# Fitting a helical minibinder to a death-on-curing family toxin

The site on this toxin posed a mixed chemical problem. Leucine, isoleucine and methionine side chains lay among lysines, glutamines and acidic residues, so a binder had to cover greasy surface while accommodating polar groups close by. The target was a type II toxin-antitoxin system death-on-curing family toxin from Bacillota, possibly a single domain of it, and the binder was an 85-residue miniprotein with three helices.

Target sequence: MIRLTAKNVIALHKQMIEKTGGSYGVRDEGLLESALASPFMTYDQIELFPSVYQKAARLCFGFVKNHPFIDGNKRIGTQLMLILLKKSGIELFYTQEELIEVILHVADGTIGYEELLTWVLEHS

Starting binder: MTKAEKRYKRLFEEFAKDLYEELKPDYSGEELLKKLAEFALIAAEAFVQVVKAMDYEYEEMLRNGISLESLDPDSRSYARNRMAQ

Backbone model:
């Protein structure tokens, strides 16, 4: 599985902001590194997020909740999730309303990581 | 490929090149170019899906008379850009 670096994601985020508005820049470099690393975390040599579904949901959740960028954290988090799933051969099926609503609920705290993962699984 | 997906594919090709150079893939020549083009398309498709979802929220905001200040910061900056267009 290809693992995006902070440099890769900063470049992608810059394009997102340029095309869709908002402020450029990383708010917290440590949180950015953490959001990129957390899907691949292990405990006692066992992956905490072994499936690509879990990794994609964890990746999106980390950006949306921890705000490593000054702006566009929902946008980039959602894009990265979709990239990872598609690169892994997984197609999701949803309406635009369904997609924005699940991401807004992550952002406002009404659903957590497990609920986001369930949404991803149910729409695959 | 949709018109929107074609428009954004070129935008992400430089990103895809940096990605594969950093990962030092075993592939080179034509196979490397195919993988870079594939990744650029995937990134563009994902970008289009994000834009469509954010546009849905923006249109709902207009339809329901929701103020900008009630949106989260990410959605607010997106909506401001749409209004400036």
């Amino acid at each position: 599985m290809i693992r995006l670096t902070a440099k890769n994601v900063i470049a992608l985020h810059k394009q997102m902001i340029e095309k869709t508005g908002g402020s450029y820049g990383v708010r917290d470099e440590g949180l950015l590194e953490s959001a990129l690393a957390s899907p691949f975390m292990t405990y006692d040599q066992i992956e905490l997020f072994p499936s690509v579904y879990q990794k994609a949901a964890r990746l999106c959740f980390g950006f949306v909740k921890n705000h490593p960028f000054i702006d566009g954290n929902k946008r980039i988090g959602t894009q990265l999730m979709l990239i990872l799933l598609k690169k892994s051969g997984i197609e999701l099926f949803y309406t635009q309303e369904e997609l924005i609503e699940v991401i807004l609920h992550v952002a406002d705290g009404t659903i957590g990581y497990e609920e986001l993962l369930t949404w991803v699984l149910e729409h695959s | 490929m949709t018109k929107a997906e074609k428009r954004y594919k070129r935008l992400f090709e430089e990103f895809a090149k940096d990605l594969y150079e950093e990962l030092k893939p075993d592939y080179s020549g034509e196979e490397l170019l195919k993988k870079l083009a594939e990744f650029a398309l995937i990134a563009a498709e994902a970008f289009v899906q994000v834009v469509k979802a954010m546009d849905y929220e923006y249109e709902e905001m207009l339809r329901n008379g929701i103020s900008l200040e009630s949106l989260d910061p990410d959605s607010r900056s997106y909506a401001r850009n749409r209004m400036a267009q």

Every structure and every effect on binding described here was a computational judgment drawn from a predicted interface, not a measurement. Each step mutated the best binder so far, called the reference, and was compared with it.

## Step 1: p.Ser77Ala

Binder Ser77, in helix 3, hydrogen-bonded to target Asp71 and Arg75. With alanine there, predicted affinity was essentially unchanged, and serine stayed. The methyl group only grazed those residues, suggesting that the hydroxyl's bonds added little.

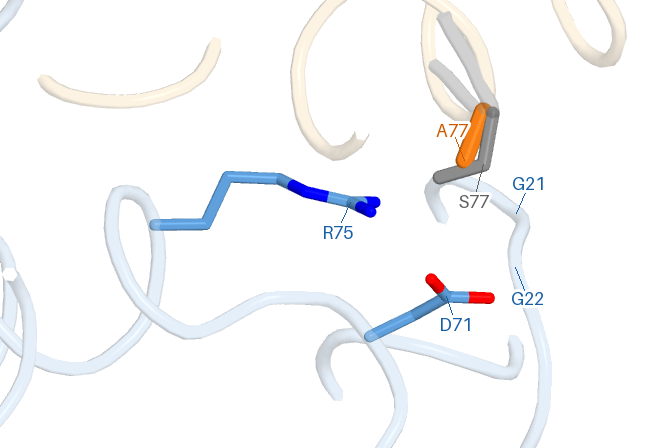
The p.Ser77Ala mutation near target Asp71 and Arg75, with the old side chain gray, the new one orange and target residues blue. Dashes in these pictures mark polar contacts in a single prediction; the description keeps to bonds found in a majority of the models.

## Step 2: p.Tyr78His

The binder's neighboring Tyr78 packed against target Thr20 and Arg75. Histidine was predicted to destabilize the complex and was dropped. Its smaller ring merely brushed Thr20, and binder Asp72 lost a salt bridge to target Lys74. These losses may have contributed, but the contacts did not establish a cause.

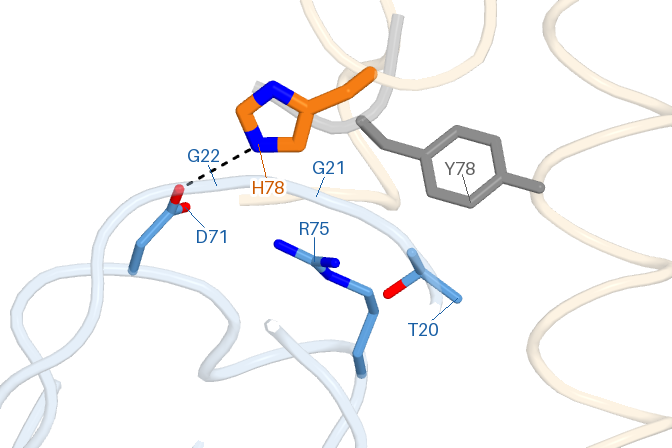
The p.Tyr78His mutation near target Thr20 and Arg75.

## Step 3: p.Glu22Asp, p.Ile42Val, p.Ala46Gly, p.Asp74Ser

Binder Glu22, in helix 1, lay loosely near target Asn8. In helix 2, Ile42 rested on target Ile83, Lys86 and Lys87, and Ala46 on target Gln79 and Leu82. Binder Asp74, in helix 3, formed a salt bridge with target Arg75 and hydrogen bonds to the backbone of target Asn73, Lys74 and Arg75.

Predicted affinity fell sharply, and the set was discarded. On the binder, Asp22 bonded to target Asn8 and Val42 kept its partners, but Gly46 made little contact and Ser74 lost the whole polar network. A carboxylate suits a cluster of backbone NH groups beside an arginine, so its removal was a plausible, though unisolated, cause.

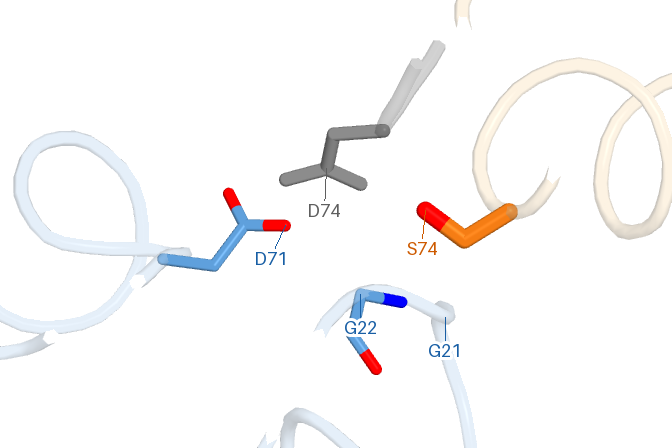
The p.Asp74Ser mutation near target Gly21, Gly22 and Asp71, with the old binder laid onto the new pose.

## Step 4: p.Phe15Tyr, p.Ala16Ile, p.Leu19Phe, p.Lys52Met

In binder helix 1, Phe15 packed on target Asn8 and Leu12, Ala16 had no lasting contact, and Leu19 skimmed target Leu4 and Asn8. Binder Lys52, in helix 2, leaned on target Gln96.

Predicted binding was stronger, and this variant became the reference. Binder Tyr15 packed on target Leu12 and Gln15 and hydrogen-bonded to target Gln79, while binder Phe19 covered target Asn8, Ala11 and Leu12. The binder's Ile16 stayed out of contact and its Met52 kept the same partner. Broader packing and the added hydroxyl may have helped, but the credit belonged to the set.

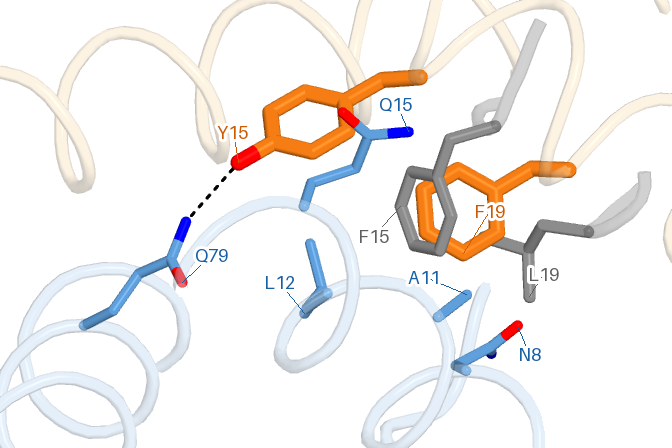
The p.Phe15Tyr and p.Leu19Phe mutations near target Leu12, Gln15 and Gln79, with the old binder laid onto the new pose.

## Step 5: p.Phe39Tyr, p.Gln49Arg, p.Asp74His, p.Tyr78Phe

In binder helix 2, Phe39 touched target Ile2, and Gln49 packed on target Leu82 and bonded to target Tyr94. Binder Asp74 and Tyr78 both engaged target Arg75.

This combination ranked far worse and was rejected. The pose shifted, binder Tyr39 added target Lys87, and binder Arg49 gained a salt bridge to target Glu91. However, the binder's His74 had no stable partner and its Phe78 barely reached the target. The new ion pair probably could not offset the loosening of helix 3.

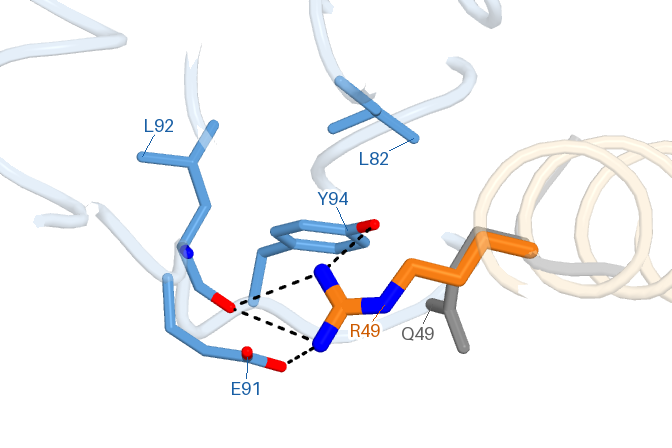
The p.Gln49Arg mutation near target Leu82, Glu91, Leu92 and Tyr94.

## Step 6: p.Phe19Met, p.Tyr27Phe, p.Ala43Ser, p.Tyr78Lys

Binder Phe19 covered target Asn8, Ala11 and Leu12, and Tyr27, in a binder loop, bonded to the backbone of target Met1. Binder Ala43, in helix 2, met target Gln79 and Ile83, and binder Tyr78 lay on target Thr20 and Arg75.

The variant ranked about level, so the reference stood. In a shifted pose, binder Met19 packed on target Ala11, Leu12 and Gln15, binder Phe27 reached target Ile2, and binder Ser43 preserved alanine's contacts. Binder Lys78 found no steady partner, so packing there appeared dispensable in this combination.

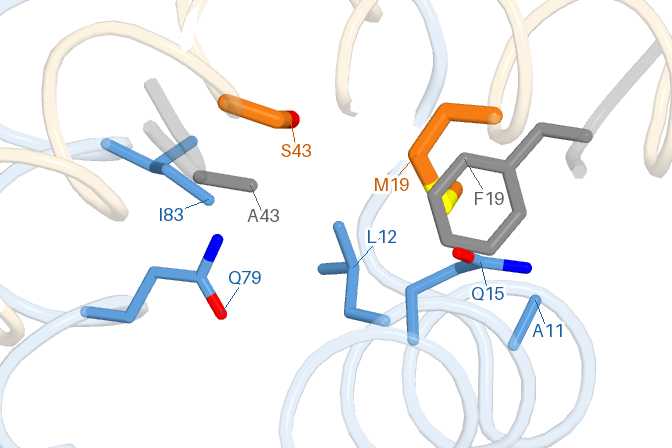
The p.Phe19Met and p.Ala43Ser mutations near target Leu12, Gln15, Gln79 and Ile83, with the old binder laid onto the new pose.

## Step 7: p.Tyr78Phe

This mutation removed only the hydroxyl from the binder ring lying on target Thr20 and Arg75. Predicted affinity held steady, and tyrosine was retained. Phenylalanine made the same packing contacts, implying that the hydroxyl was unnecessary.

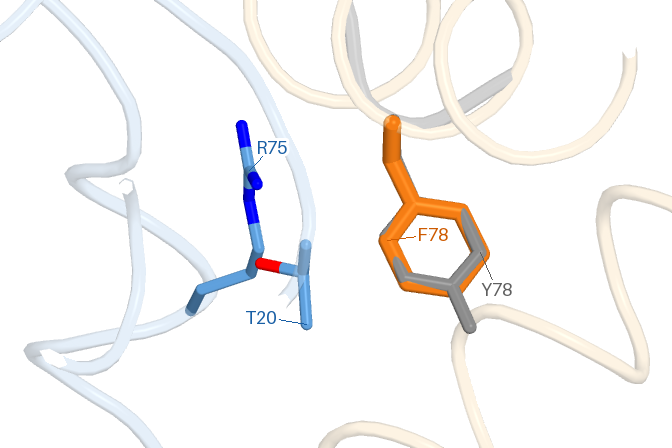
The p.Tyr78Phe mutation beside target Thr20 and Arg75.

## Step 8: p.Tyr56Pro

Binder Tyr56, late in helix 2, packed on target Gln96 and Glu97 and hydrogen-bonded to the latter. Predicted binding was weaker with proline, which was not kept. The new residue made no lasting contact, and the pose moved. Proline lacks a backbone NH, so it may have distorted the helix.

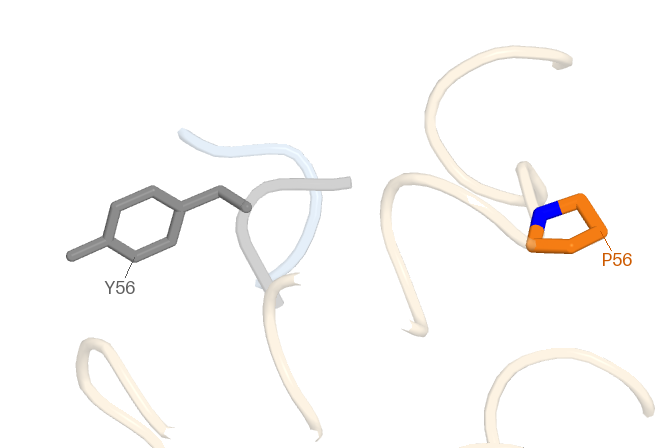
The p.Tyr56Pro mutation, with the old binder laid onto the new pose and no target residue near enough to draw.

## Step 9: p.Lys35Glu

Binder Lys35, in helix 2, only brushed target Ile2. Reversing its charge was predicted to leave the complex about as stable, and the reference was unchanged. Glutamate bonded to the backbone of target Met1 and Ile2, but bonds to an exposed chain end may gain little over bonds to water.

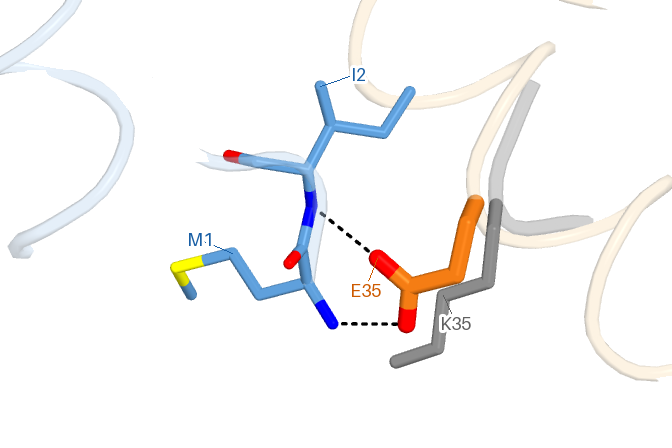
The p.Lys35Glu mutation beside target Met1 and Ile2.

## Step 10: p.Phe19Leu, p.Asp74Glu, p.Ser75Thr, p.Asn81Gly

Binder Phe19 packed around target Leu12. In binder helix 3, Asp74 held its polar network, Ser75 bonded to target Lys74, and Asn81 bonded to target Thr20's backbone and packed on target Gly21.

Predicted affinity dropped steeply, and none of these was adopted. Binder Glu74 kept the backbone bonds and formed salt bridges with target Lys74 and Arg75. The binder's Leu19, Thr75 and Gly81 made only glancing contact, and its Tyr15 lost the bond to target Gln79. Either these scattered losses or glutamate's extra length could have been responsible.

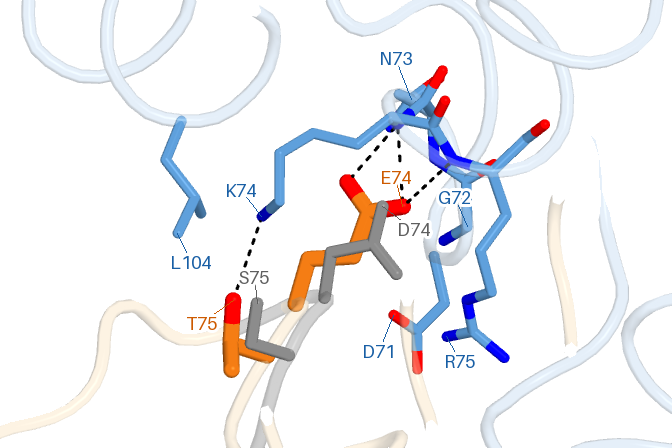
The p.Asp74Glu and p.Ser75Thr mutations near target Asn73, Lys74, Arg75 and Leu104.

## Step 11: p.Glu22Asp

In the reference, binder Glu22 hydrogen-bonded to target Thr5 and Asn8. Aspartate ranked about the same and was not carried forward. The shorter side chain kept only the Asn8 bond, suggesting that exact reach mattered little here.

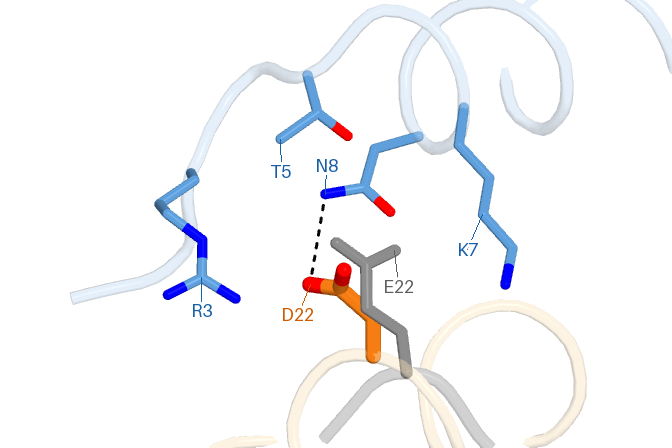
The p.Glu22Asp mutation near target Thr5 and Asn8.

## Step 12: p.Phe19Met, p.Glu45Asp, p.Ala46Thr, p.Tyr56Phe

Binder Phe19 lay against target Leu12. Along binder helix 2, Glu45 paired with target Lys86, Ala46 touched target Gln79 and Leu82, and Tyr56 bonded to target Glu97.

Predicted binding was comparable, leaving the reference in place. Binder Asp45 kept the salt bridge, and binder Thr46 bonded to target Gln79 and packed on target Leu82 and Ile83. The binder's Phe56 packed without a hydrogen bond, and its Met19 lost steady contact. Gains and losses may have canceled, or each may have been small.

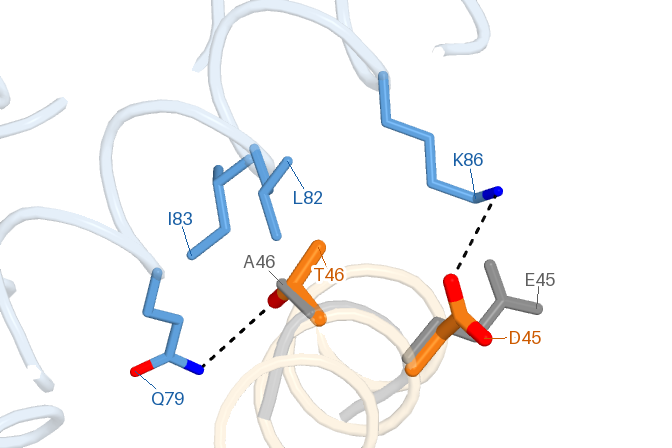
The p.Ala46Thr and p.Glu45Asp mutations near target Gln79, Leu82, Ile83 and Lys86.

## Step 13: p.Tyr56Ala

This mutation removed the binder ring resting on target Gln96 and Glu97. Predicted affinity barely moved, and tyrosine remained. Alanine still touched both residues. The ring therefore seemed expendable, supporting the inference that proline's penalty came from the backbone.

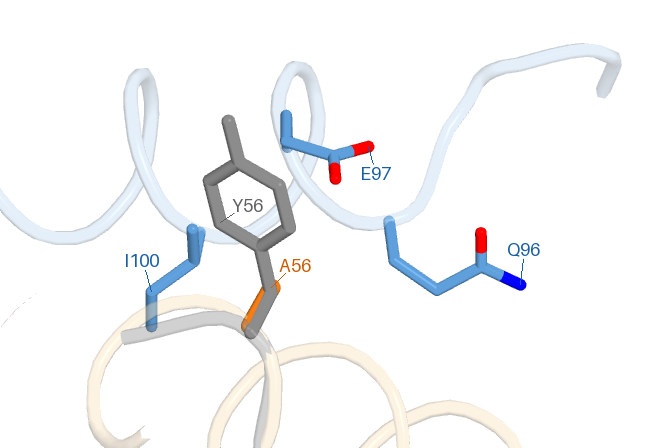
The p.Tyr56Ala mutation near target Gln96, Glu97 and Ile100.

## Step 14: p.Leu23Ala, p.Phe47Leu, p.Glu57Asn, p.Pro73Phe

Binder Leu23, in helix 1, packed on target Ile2. In binder helix 2, Phe47 lay on target Met16, Lys19 and Thr20, and Glu57 on target Leu104. Binder Pro73, starting helix 3, grazed target Asp71.

The variant ranked much worse and was abandoned. No reliable pose emerged, so contacts could not explain the result. Shrinking binder Phe47 and adding bulk beside binder Asp74 were both possible causes.

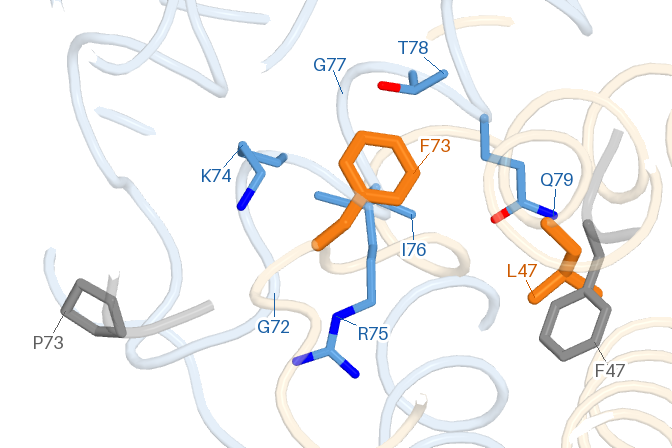
The p.Phe47Leu and p.Pro73Phe mutations near target Lys74, Arg75 and Gln79, with the variant laid onto the earlier design's pose.

## Step 15: p.Ala46Leu

Binder Ala46 presented just a methyl group to target Gln79 and Leu82. Leucine was predicted to stabilize the complex, and this variant became the reference. It packed on target Leu82, Ile83 and Lys86, probably covering greasy surface that alanine had left open and threonine had covered less fully. Binder helix 1 also changed contacts, with Leu11 and Glu14 now touching target Lys19.

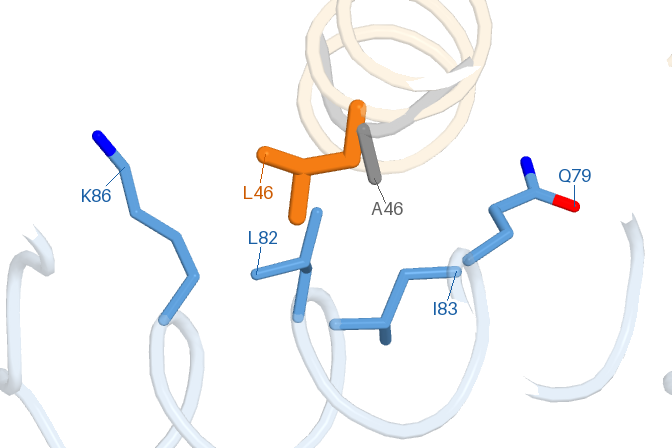
The p.Ala46Leu mutation near target Gln79, Leu82, Ile83 and Lys86.

## Step 16: p.Asp18Glu, p.Glu22Val, p.Ala43Arg, p.Ser77Arg

In binder helix 1, Asp18 and Glu22 now formed salt bridges with target Lys19 and Lys14, respectively. Binder Ala43 bonded to target Gln79 through its backbone, and binder Ser77 bonded to target Asp71 and Arg75.

Predicted binding was far weaker, and the set was dropped. Without a trustworthy pose, the cause remained uncertain. Arginines may have crowded positions suited to small residues, one of them beside the positively charged target Arg75.

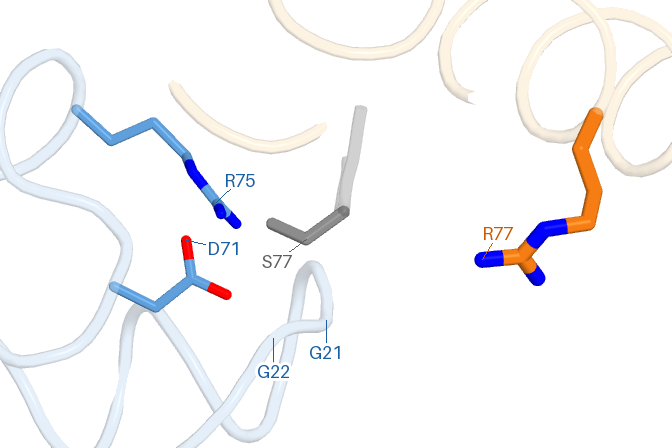
The p.Ser77Arg mutation near target Asp71 and Arg75, with the variant laid onto the earlier design's pose.

## Step 17: p.Phe39Gln

Binder Phe39 nestled among target Ile2, Leu4, Leu12, Ile83 and Lys87. With glutamine, predicted affinity fell, so phenylalanine stayed. The new side chain touched only target Met1 and Ile2, bonding to the latter's backbone. That bond apparently could not replace a ring's coverage of this largely nonpolar patch.

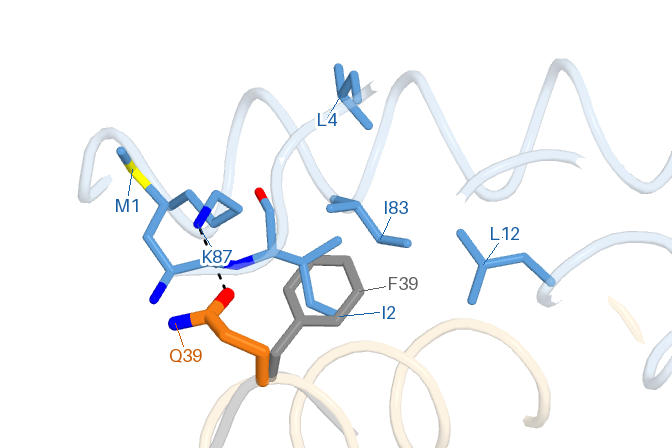
The p.Phe39Gln mutation near target Met1, Ile2, Leu4, Leu12, Ile83 and Lys87.

## Step 18: p.Phe19Asn, p.Ile42Val, p.Glu45Phe, p.Tyr56Arg

Binder Phe19 covered target Ala11, Leu12 and Gln15. Binder Ile42 packed on target Lys86, with which binder Glu45 formed a salt bridge, and binder Tyr56 lay on target Gln96 and Glu97.

Together, the mutations were predicted to destabilize the complex severely and were rejected. The binder could not be placed confidently. Losing the salt bridge and putting an amide against nonpolar surface might both have contributed.

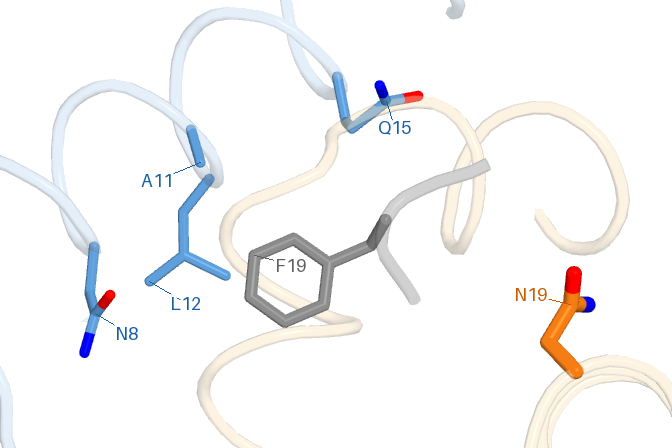
The p.Phe19Asn mutation near target Asn8, Ala11, Leu12 and Gln15, with the variant laid onto the earlier design's pose.

## The resulting design

The best design came from step 15 and carried p.Phe15Tyr, p.Ala16Ile, p.Leu19Phe, p.Ala46Leu and p.Lys52Met. It ranked far better than the starting binder, with a confidently predicted interface.

Final binder: MTKAEKRYKRLFEEYIKDFYEELKPDYSGEELLKKLAEFALIAAELFVQVVMAMDYEYEEMLRNGISLESLDPDSRSYARNRMAQ

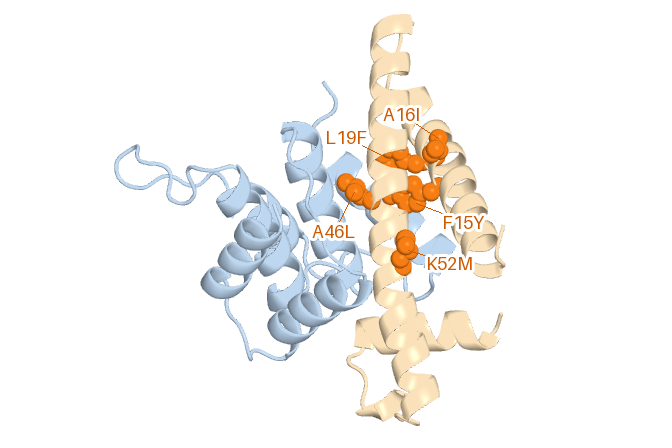
The whole final complex, with the target pale blue, the binder pale orange and side chains differing from the start as orange spheres.

## What the predictions favored

The predictions favored nonpolar packing along binder helix 2. Single mutations supported leucine over alanine at position 46, against target Leu82 and Ile83, and phenylalanine over glutamine at position 39. Binder Phe47 and Val50 covered target Met16, though neither was tested alone. In helix 1, binder Tyr15 and Phe19 were favored as part of a set, and methionine appeared acceptable at position 19.

Among polar contacts, the predictions favored keeping binder Asp74 against the backbone of target Asn73 to Arg75. Every variant replacing it ranked far worse, although each carried other mutations. An acidic residue at binder position 45 maintained the pairing with target Lys86.

Binder positions 22, 35, 56 and 77 each tolerated a substitution that gained or lost hydrogen bonds, so such bonds alone were a poor guide. The predictions disfavored proline at binder position 56, histidine at 78 and glutamine at 39, and, less certainly, long charged side chains at 43 and 77.